# Seventeen Positions of Interest: Reading a Nanobody Against a But2-Domain Protein

Our target was an *Aspergillus* protein, the ubiquitin 3 binding protein But2 C-terminal domain-containing protein. The binder was a nanobody, numbered sequentially along the chain.

Target sequence: MHFHTTTWATALTTLLTLTTALPTTLTTRDDTQCKPGTAFYVCQINNFRGCCSIDPCALESGCPDTTPTPSPSPTPSPTPSCPAGKSEIYLPKMQTYLSGSENPVSEQNINLTKSADKEWSQTMTFSVPSGAKSCTLMWGVPEERNFKAGDNALVRVWQGAKAEGDSIGAADFTNWPGVSGAHEHTVGLAECKEEMVFRARLEKESEVFLEQDGETGWYLQYEC

Starting nanobody: EVQLAESGGGLVEPGGSLRLSCAASGRIRLVNDMGWGRQAPGKQRELVATITRRGRTSYVDSVKGRFTISRDNAKNTVYLQMNSLKPEDTAVYYCNAKVVDEDGIKLDSWGQGTQVTVSS

Structure prediction before any mutation:
Amino acid sequence: MHFHTTTWATALTTLLTLTTALPTTLTTRDDTQCKPGTAFYVCQINNFRGCCSIDPCALESGCPDTTPTPSPSPTPSPTPSCPAGKSEIYLPKMQTYLSGSENPVSEQNINLTKSADKEWSQTMTFSVPSGAKSCTLMWGVPEERNFKAGDNALVRVWQGAKAEGDSIGAADFTNWPGVSGAHEHTVGLAECKEEMVFRARLEKESEVFLEQDGETGWYLQYEC
Amino acid sequence: EVQLAESGGGLVEPGGSLRLSCAASGRIRLVNDMGWGRQAPGKQRELVATITRRGRTSYVDSVKGRFTISRDNAKNTVYLQMNSLKPEDTAVYYCNAKVVDEDGIKLDSWGQGTQVTVSS
Repeated sequence: MHFHTTTWATALTTLLTLTTALPTTLTTRDDTQCKPGTAFYVCQINNFRGCCSIDPCALESGCPDTTPTPSPSPTPSPTPSCPAGKSEIYLPKMQTYLSGSENPVSEQNINLTKSADKEWSQTMTFSVPSGAKSCTLMWGVPEERNFKAGDNALVRVWQGAKAEGDSIGAADFTNWPGVSGAHEHTVGLAECKEEMVFRARLEKESEVFLEQDGETGWYLQYEC
Repeated sequence: EVQLAESGGGLVEPGGSLRLSCAASGRIRLVNDMGWGRQAPGKQRELVATITRRGRTSYVDSVKGRFTISRDNAKNTVYLQMNSLKPEDTAVYYCNAKVVDEDGIKLDSWGQGTQVTVSS
């Protein structure tokens, strides 16, 4: 009669979830130090004071660099610089790695599955402007979405093309398809690079489908 | 660059029908919402109909039941079927699209417009 009498090794598994809270840097305000392509303006007519890519003093609404304005007029070209404040990028380029294949296929959506004999994992790639800081991987949905998840739909995420080493965090999709309304979720902090690649993988047997668009799915927050 | 190309405008008698179409092209990763606005002489542009990528529609009350918006996501094209046209529908009709470009930047784009004239 051979029972595994595991003489205990009390391995204290220290759960190391390091949520690295980046220190909030107090904004060192030198509002006369403008990035290339911008100049400092002080406008009496519209009360603008700050950096702008064009002279804002003749414009009733001030500097156009600060807010995208929904306008029926022709769309101005977006500024390529890294504007001060928080920015968000949606719709990463997605690739799906099918079971037993090192050659990914193109994908648009979050589409993960794991069963006893099948696993699909994905990479996502964001293009990030030079000088970005505080890069945080997020996911979110608006009220209207196409979203399904199985039980145990915990998705682990790594920075890089491979699911190796320490992850940056996880997204738990399990109960969220049924939660009404828009919601946002933090996955984890990542190292800012001009090309940021993440690998996403289900931890257990489950599935996730989320149709991605400009308001839905994986997104990256960053600051300049 | 994103371009919106409208077609299908023209002159029609009251009670007639027109079908507008608009294709989005250029450096596009995805087109989210699409829609149609119109501007009558001396008036502000008003949004007339919208359609989400998943097909949910919205209409201004004055066209509800007479206009039908639809889209073909494979072609990045939106359509407006306008039935039972009235003189007050006379306007320039502008295509609208909320676009994510190839760099992941969100753009709210408008076309050049197509004239619709309803005249007895």

Every structure and every binding outcome in this talk was computed; none was measured at the bench.

## The site

The nanobody sat over a mixed surface. On the target, Leu91 offered a greasy foothold, with Lys93 nearby, while Glu144, Glu211 and Asp213 supplied negative charge. In the starting model, the binder's first loop placed Arg29, Leu30 and Asn32 around Leu91, Asp213 and Gly214. Its second loop turned Arg54 and Arg56 toward the acids. Its third loop added Val100 against Leu91 and Lys106 at Gly214. This was our first parent sequence.

## Lys106 to Tyr

The first mutant changed Lys106, in the binder's third loop, whose side chain hydrogen-bonded to the backbone of target Gly214. In the presence of Lys106 to Tyr, predicted binding appeared greatly diminished. The model could not place Tyr106 reliably, so there were no new contacts to read. A likely factor was the loss of lysine's positive charge on a partly acidic surface. The parent sequence stayed as it was.

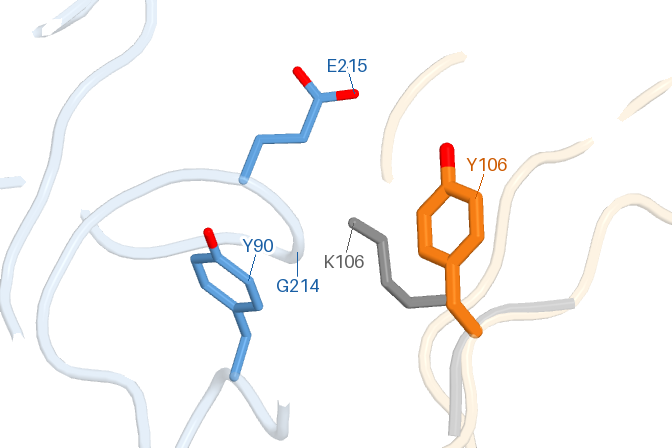
Lys106 to Tyr, with the old side chain in gray, the new one in orange, and target residues Tyr90, Gly214 and Glu215 in blue. Each close-up shows one of several predicted models, with close polar atoms joined by dashes; the text follows the consensus of the predictions, so the two can differ.

## Leu30 to Phe with Ile105 to Tyr

The next mutant paired a first-loop mutation with a third-loop one. Leu30 packed against target Leu91 and Asp213; Ile105 had no steady contact. What the pair produced, where the target was concerned, was much weaker predicted binding. Neither new side chain had a dependable placement. Both were bulkier aromatics, which may have been hard to accommodate, but the pair could not tell us which one did the harm. The parent was kept.

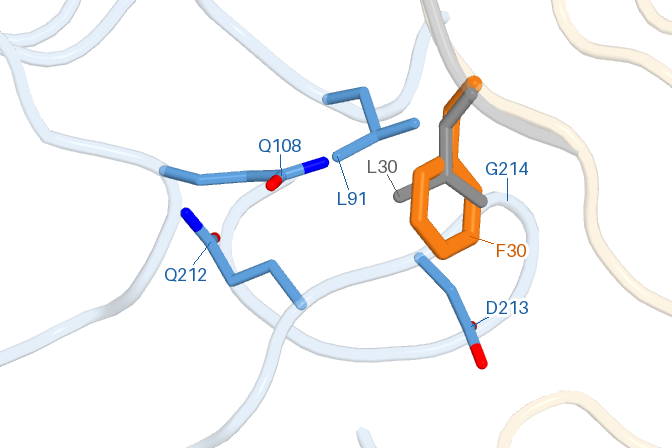
Leu30 to Phe, near target residues Leu91, Gln108, Gln212, Asp213 and Gly214.

## Arg53 to Val with Arg56 to Asn

Here both mutations fell in the second loop. Arg53 made no steady contact, while Arg56 packed on target Glu144 and formed a salt bridge with it. What this double mutant did to predicted binding, relative to the parent sequence, was reduce it severely. No trustworthy interface emerged for Val53 or Asn56. Removing two positive charges beside an acidic patch is a plausible cause, though the blame could not be divided. Both arginines remained.

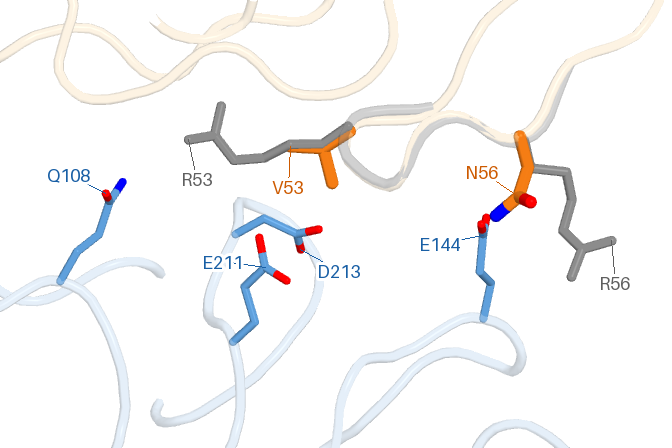
Arg53 to Val and Arg56 to Asn, near target residues Gln108, Glu144, Glu211 and Asp213.

## Gly104 to Gln with Asp108 to Glu

Both mutations lay in the third loop. Gly104 only grazed target Ile89 and Tyr90, and Asp108 touched nothing steadily. One would expect this double mutant, compared with the parent sequence, to bind the target more tightly. Gln104 packed on Ile89, and its side chain hydrogen-bonded to the backbones of Leu91, Thr125 and Ser127. Glu108 made light contact with Trp8, Ala9 and Ala11. The pose shifted, and binder Arg29 gained a hydrogen bond to the backbone of Pro92. Glutamine probably helped by supplying a polar side chain where glycine had none, although the two mutations arrived together. Both were carried forward into a new parent sequence.

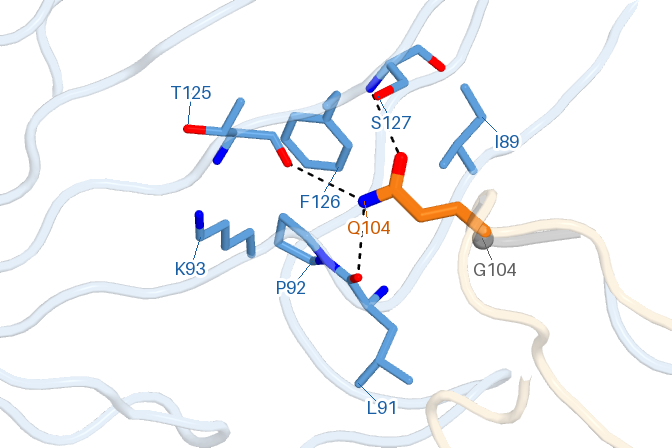
Gly104 to Gln, near target residues Ile89, Leu91, Pro92, Lys93, Thr125, Phe126 and Ser127.

## Asn32 to Arg

In the new parent, first-loop Asn32 packed on target Trp8 and Asp213, hydrogen-bonded to Asp213, and reached the backbone of Gly214. For the Asn32 to Arg mutant, the predicted strength of binding shrank dramatically. Arg32 could not be positioned with confidence. Its positive charge might have seemed welcome near Asp213, so its much greater size is the likelier problem. Asn32 stayed.

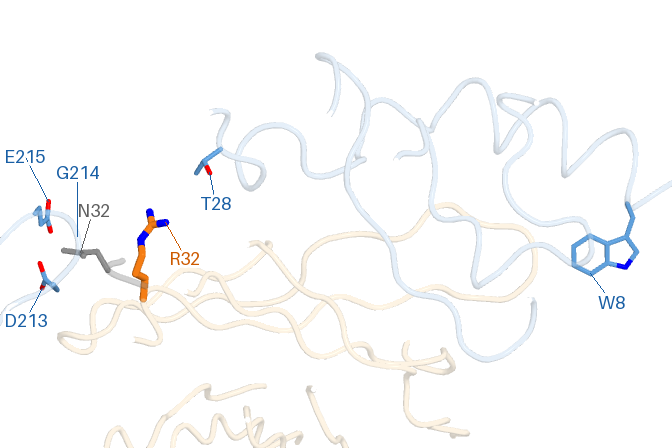
Asn32 to Arg, near target residues Trp8, Thr28, Asp213, Gly214 and Glu215.

## Val99 to Ile

Val99, in the third loop, lightly brushed target Trp8. In the presence of Val99 to Ile, predicted binding appeared essentially unaffected. The pose shifted, and Ile99 had no steady contact at all. The simplest inference is that this position carried little of the interface, so a slightly larger greasy side chain mattered little. The parent sequence was retained.

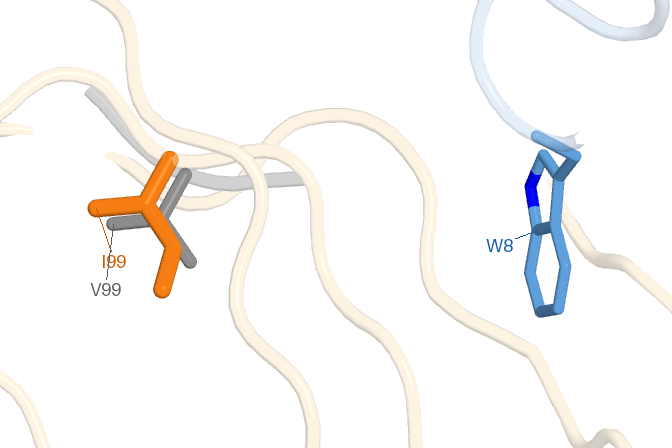
Val99 to Ile, near target residue Trp8.

## Asn32 to Asp

We return to Asn32, with its contacts to target Trp8, Asp213 and Gly214. This time the mutation kept the size nearly constant but introduced a negative charge. What Asn32 to Asp produced, where the target was concerned, was far weaker predicted binding. Asp32 had no reliable pose. Repulsion from target Asp213 is a natural explanation. Asn32 was kept again.

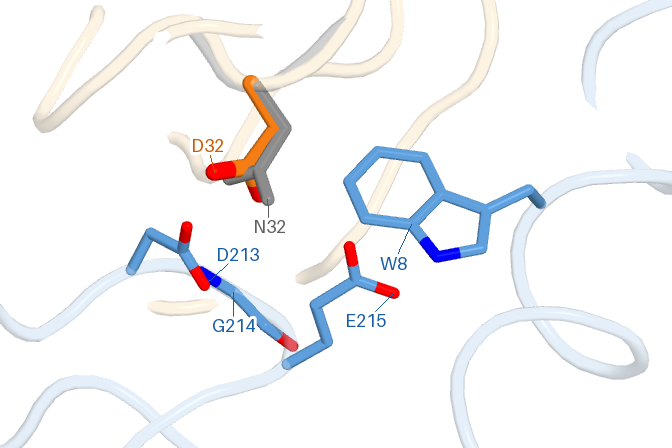
Asn32 to Asp, near target residues Trp8, Asp213, Gly214 and Glu215.

## Leu30 to Phe with Glu108 to Asp

This mutant put Phe30 in a new pairing and returned position 108 to its original aspartate. In the parent, Leu30 packed on target Leu91 and Asp213, while Glu108 lightly touched Trp8, Ala9 and Ala11. What the double mutant did to predicted binding, relative to the parent sequence, was reduce it drastically. Neither replacement could be placed confidently. Phenylalanine's bulk or aspartate's shorter reach could be responsible; this pair did not separate them. Neither change was kept.

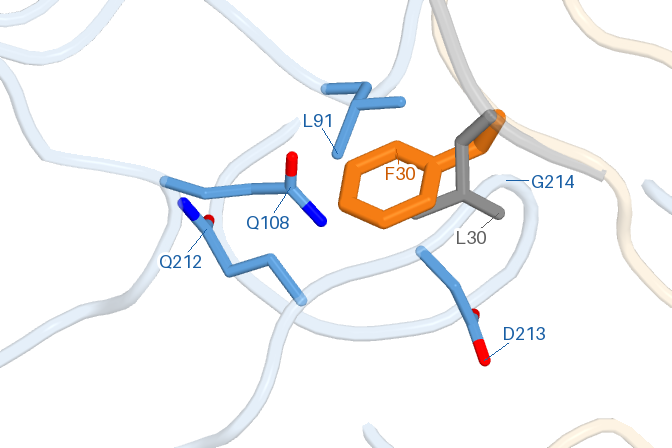
Leu30 to Phe, near target residues Leu91, Gln108, Gln212, Asp213 and Gly214.

## Lys98 to Leu with Ser109 to Arg

Both positions belonged to the third loop. Lys98 packed on target Trp8, and Ser109 just met Ala11. One would expect this double mutant, compared with the parent sequence, to bind the target more weakly. Leu98 still packed on Trp8, but Arg109 found no steady partner. The pose moved, and binder Asn32 and Lys106 both lost their packing on Trp8. That loss may explain the decline, without showing which mutation caused it. The parent stood.

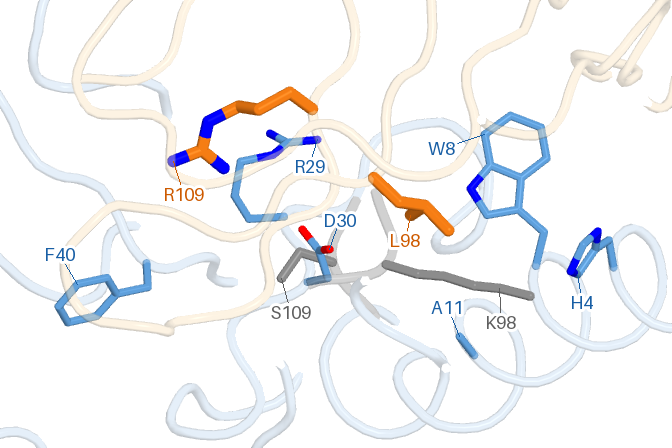
Lys98 to Leu and Ser109 to Arg, near target residues His4, Trp8, Ala11, Arg29, Asp30 and Phe40.

## Thr52 to Leu with Arg54 to Lys

In the second loop, Thr52 hydrogen-bonded to target Glu144. Arg54 packed on Glu144 and Arg145, hydrogen-bonded to the backbone of Glu211, and formed salt bridges with Glu211 and Asp213. For this double mutant, the predicted strength of binding shrank sharply. No credible new contacts could be read. Lysine preserved the charge, whereas leucine's side chain cannot hydrogen-bond to Glu144; that makes Leu52 a suspect, not a proven culprit. Both original residues stayed.

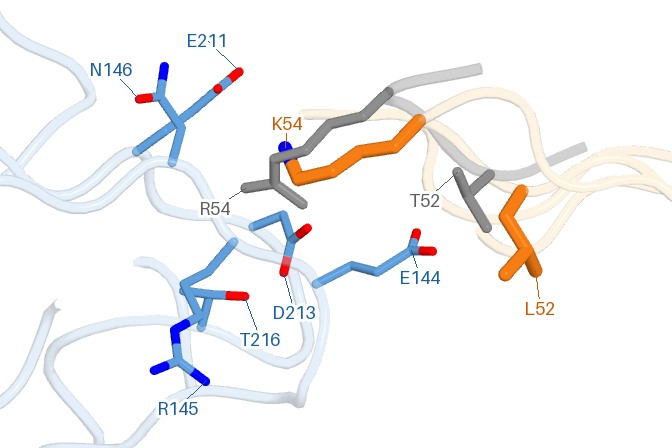
Thr52 to Leu and Arg54 to Lys, near target residues Glu144, Arg145, Asn146, Glu211, Asp213 and Thr216.

## Arg56 to Ser with Lys106 to Arg

This mutant joined the second and third loops. Arg56 packed on target Glu144; Lys106 packed on Trp8 and hydrogen-bonded to the backbone of Gly214. In the presence of both mutations, predicted binding appeared enhanced. Ser56 hydrogen-bonded to Glu144. Arg106 reached the backbones of Thr7 and Gly214 with its side chain, packed on Trp8, Tyr90 and Gly214, and formed a salt bridge with Glu88. Its own backbone also bonded with that of Ala9, in a shifted pose. Arginine's size and charge probably suited this mixed surface, though Ser56 came along with it. Both mutations entered the parent sequence.

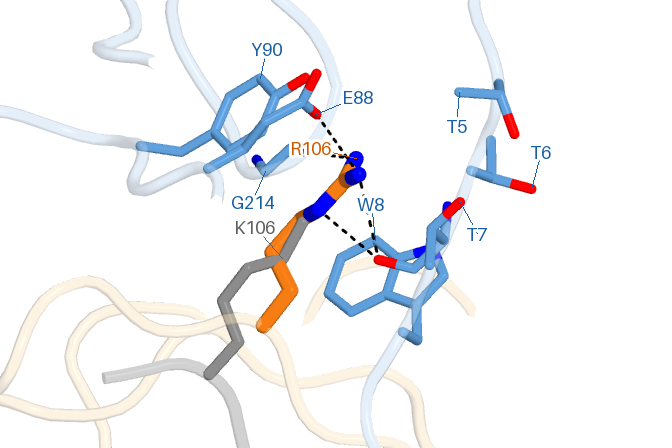
Lys106 to Arg, near target residues Thr5, Thr6, Thr7, Trp8, Glu88, Tyr90 and Gly214.

## Leu30 to Phe with Asp33 to Gly

Both mutations were in the first loop. Leu30 packed on target Leu91 and Asp213, while Asp33 sat near Glu215, like charge facing like. What this pair produced, where the target was concerned, was weaker predicted binding. Phe30 kept both of leucine's contacts, and Gly33 made none. Elsewhere, in a shifted pose, Val100 lost Trp8, Gln104 exchanged Ile89 for Leu91, and Glu108 lost its backbone bond with Ala9. Those losses fit the decline better than anything at position 30 itself. The parent was unchanged.

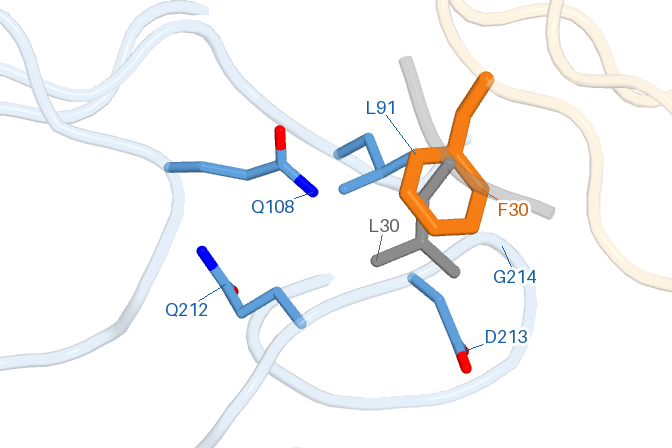
Leu30 to Phe, near target residues Leu91, Gln108, Gln212, Asp213 and Gly214.

## Arg29 to Glu with Lys98 to Trp

First-loop Arg29 packed on target Leu91 and hydrogen-bonded to its backbone; third-loop Lys98 packed on Trp8. What the double mutant did to predicted binding, relative to the parent sequence, was reduce it very substantially. Neither Glu29 nor Trp98 settled into a believable pose. One mutation reversed a charge and the other added aromatic bulk; either could have been disruptive. Arg29 and Lys98 remained.

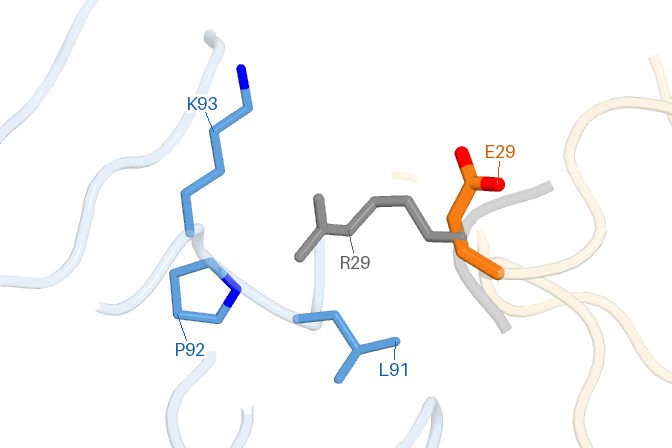
Arg29 to Glu, near target residues Leu91, Pro92 and Lys93.

## Asp33 to Arg

Asp33 still sat near target Glu215, with matching negative charges. One would expect the Asp33 to Arg mutant, compared with the parent sequence, to bind the target more weakly. That is instructive, because reversing the charge looked attractive on paper. Arg33 made no steady contact, however, and the pose shifted: Val100 lost its packing on Trp8, and Glu108 lost its backbone bond with Ala9. Those losses plausibly outweighed any electrostatic relief. Asp33 was retained.

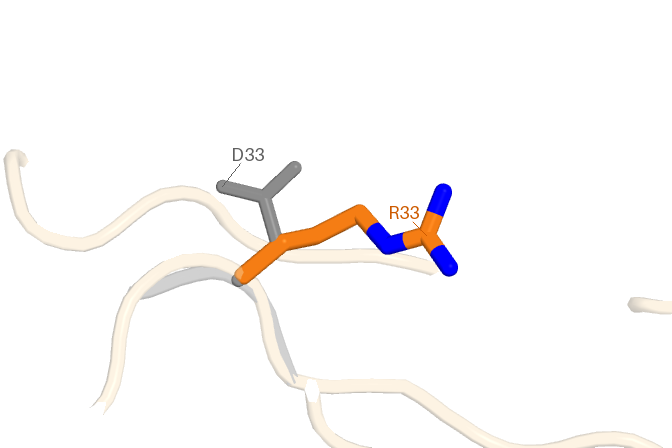
Asp33 to Arg, with no target residue close enough to be drawn.

## Thr52 to Asp with Leu107 to Met

Thr52 hydrogen-bonded to target Glu144, and third-loop Leu107 made slight contact with Trp8 and Ala9. For this double mutant, the predicted strength of binding shrank profoundly. The new side chains had no dependable contacts. Asp52 would have placed a negative charge beside Glu144, a reasonable source of repulsion, but Met107 was changed too. The parent sequence survived.

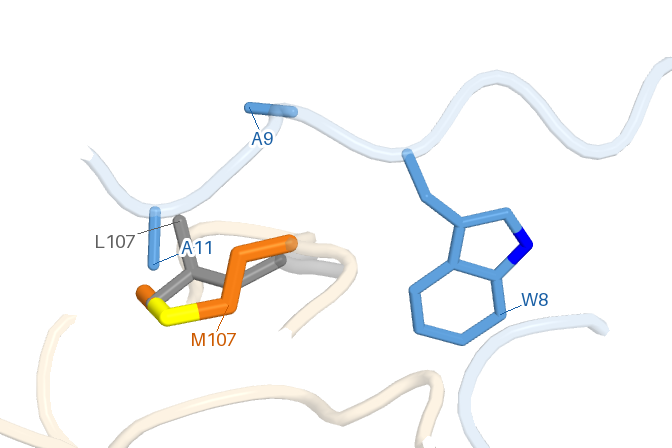
Leu107 to Met, near target residues Trp8, Ala9 and Ala11.

## Gln104 to Leu

Now Gln104 was changed alone. It packed on target Ile89 and Phe126, its side chain hydrogen-bonded to the backbones of Thr125 and Ser127, and its own backbone bonded with that of Tyr90. In the presence of Gln104 to Leu, predicted binding appeared severely diminished. Leu104 had no reliable placement. Leucine is similar in size but its side chain cannot hydrogen-bond, which points to glutamine's polar group as the valuable part. Gln104 stayed.

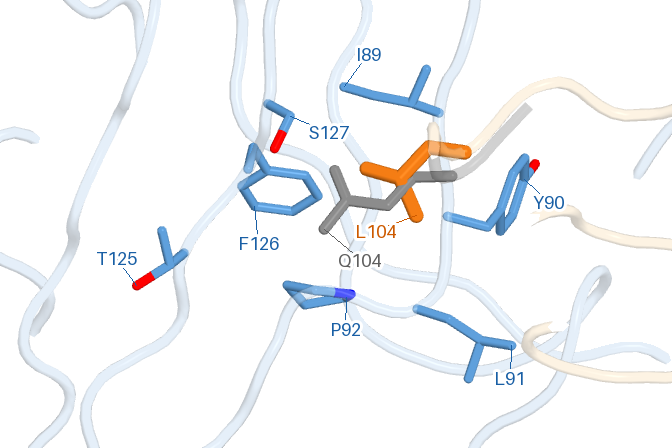
Gln104 to Leu, near target residues Ile89, Tyr90, Leu91, Pro92, Thr125, Phe126 and Ser127.

## Arg54 to Tyr

Second-loop Arg54 packed on target Glu144, Arg145 and Asn146, with salt bridges to Glu144 and Glu211. What Arg54 to Tyr produced, where the target was concerned, was tighter predicted binding. Tyr54 kept all that packing, extended it to Glu211, and hydrogen-bonded to Glu211. Neighboring Arg53 now packed on Asp213 and formed a salt bridge with it. Tyrosine's combination of a broad ring and a polar hydroxyl probably suited this patch, while Arg53 still supplied positive charge. The mutation was carried forward.

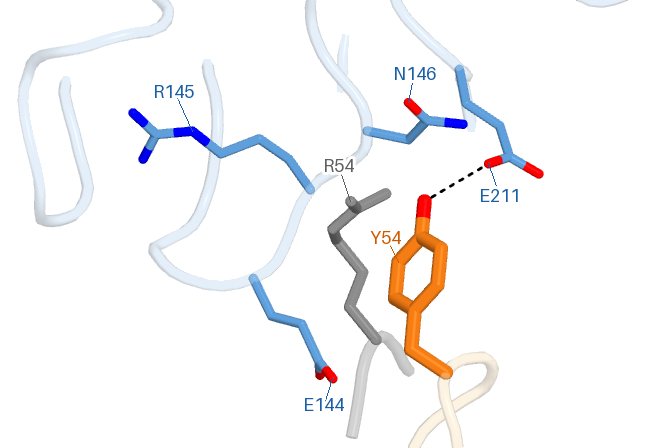
Arg54 to Tyr, near target residues Glu144, Arg145, Asn146 and Glu211.

## The best design

That mutant was the overall best. It combined Gly104 to Gln, Asp108 to Glu, Arg56 to Ser, Lys106 to Arg and Arg54 to Tyr, and was predicted to bind far better than the starting nanobody, through a confidently modelled interface.

Final design: EVQLAESGGGLVEPGGSLRLSCAASGRIRLVNDMGWGRQAPGKQRELVATITRYGSTSYVDSVKGRFTISRDNAKNTVYLQMNSLKPEDTAVYYCNAKVVDEDQIRLESWGQGTQVTVSS

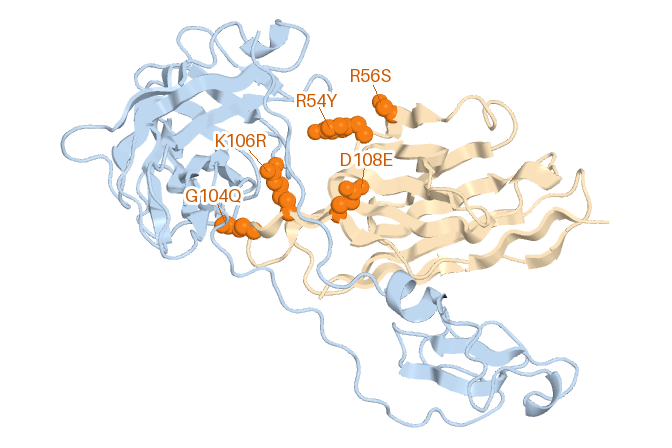
The whole final complex, with the target in pale blue, the binder in pale orange, and side chains that differ from the start as orange spheres.

## What this target wants from a binder

The predictions favored a polar side chain at position 104 that could hydrogen-bond to the backbones of Thr125 and Ser127 while packing on Ile89 and Phe126; leucine there was strongly disfavored. At 106 they favored a long, positively charged residue near Glu88, Trp8 and Gly214. Arginine was in a winning pair, while tyrosine alone fared badly.

Position 32 favored asparagine, and neither a larger positive residue nor a negative one was tolerated. Position 54 favored tyrosine over arginine against Glu144 and Glu211, with Arg53 close by to engage Asp213. At 56, serine was acceptable alongside Arg106, so the arginine there was not indispensable.

Other lessons are softer. Thr52, Arg29 and Lys98 are best left alone, since every pair that changed them lost ground, but none was tested singly. Phe30 also lost in three different pairings, even when it kept leucine's contacts. Asp33 looked improvable on charge grounds, yet neither replacement helped. Above all, the predictions advise against adding negative charge near Glu144 or Asp213, and against judging a mutation only by its own contacts when the whole pose can move.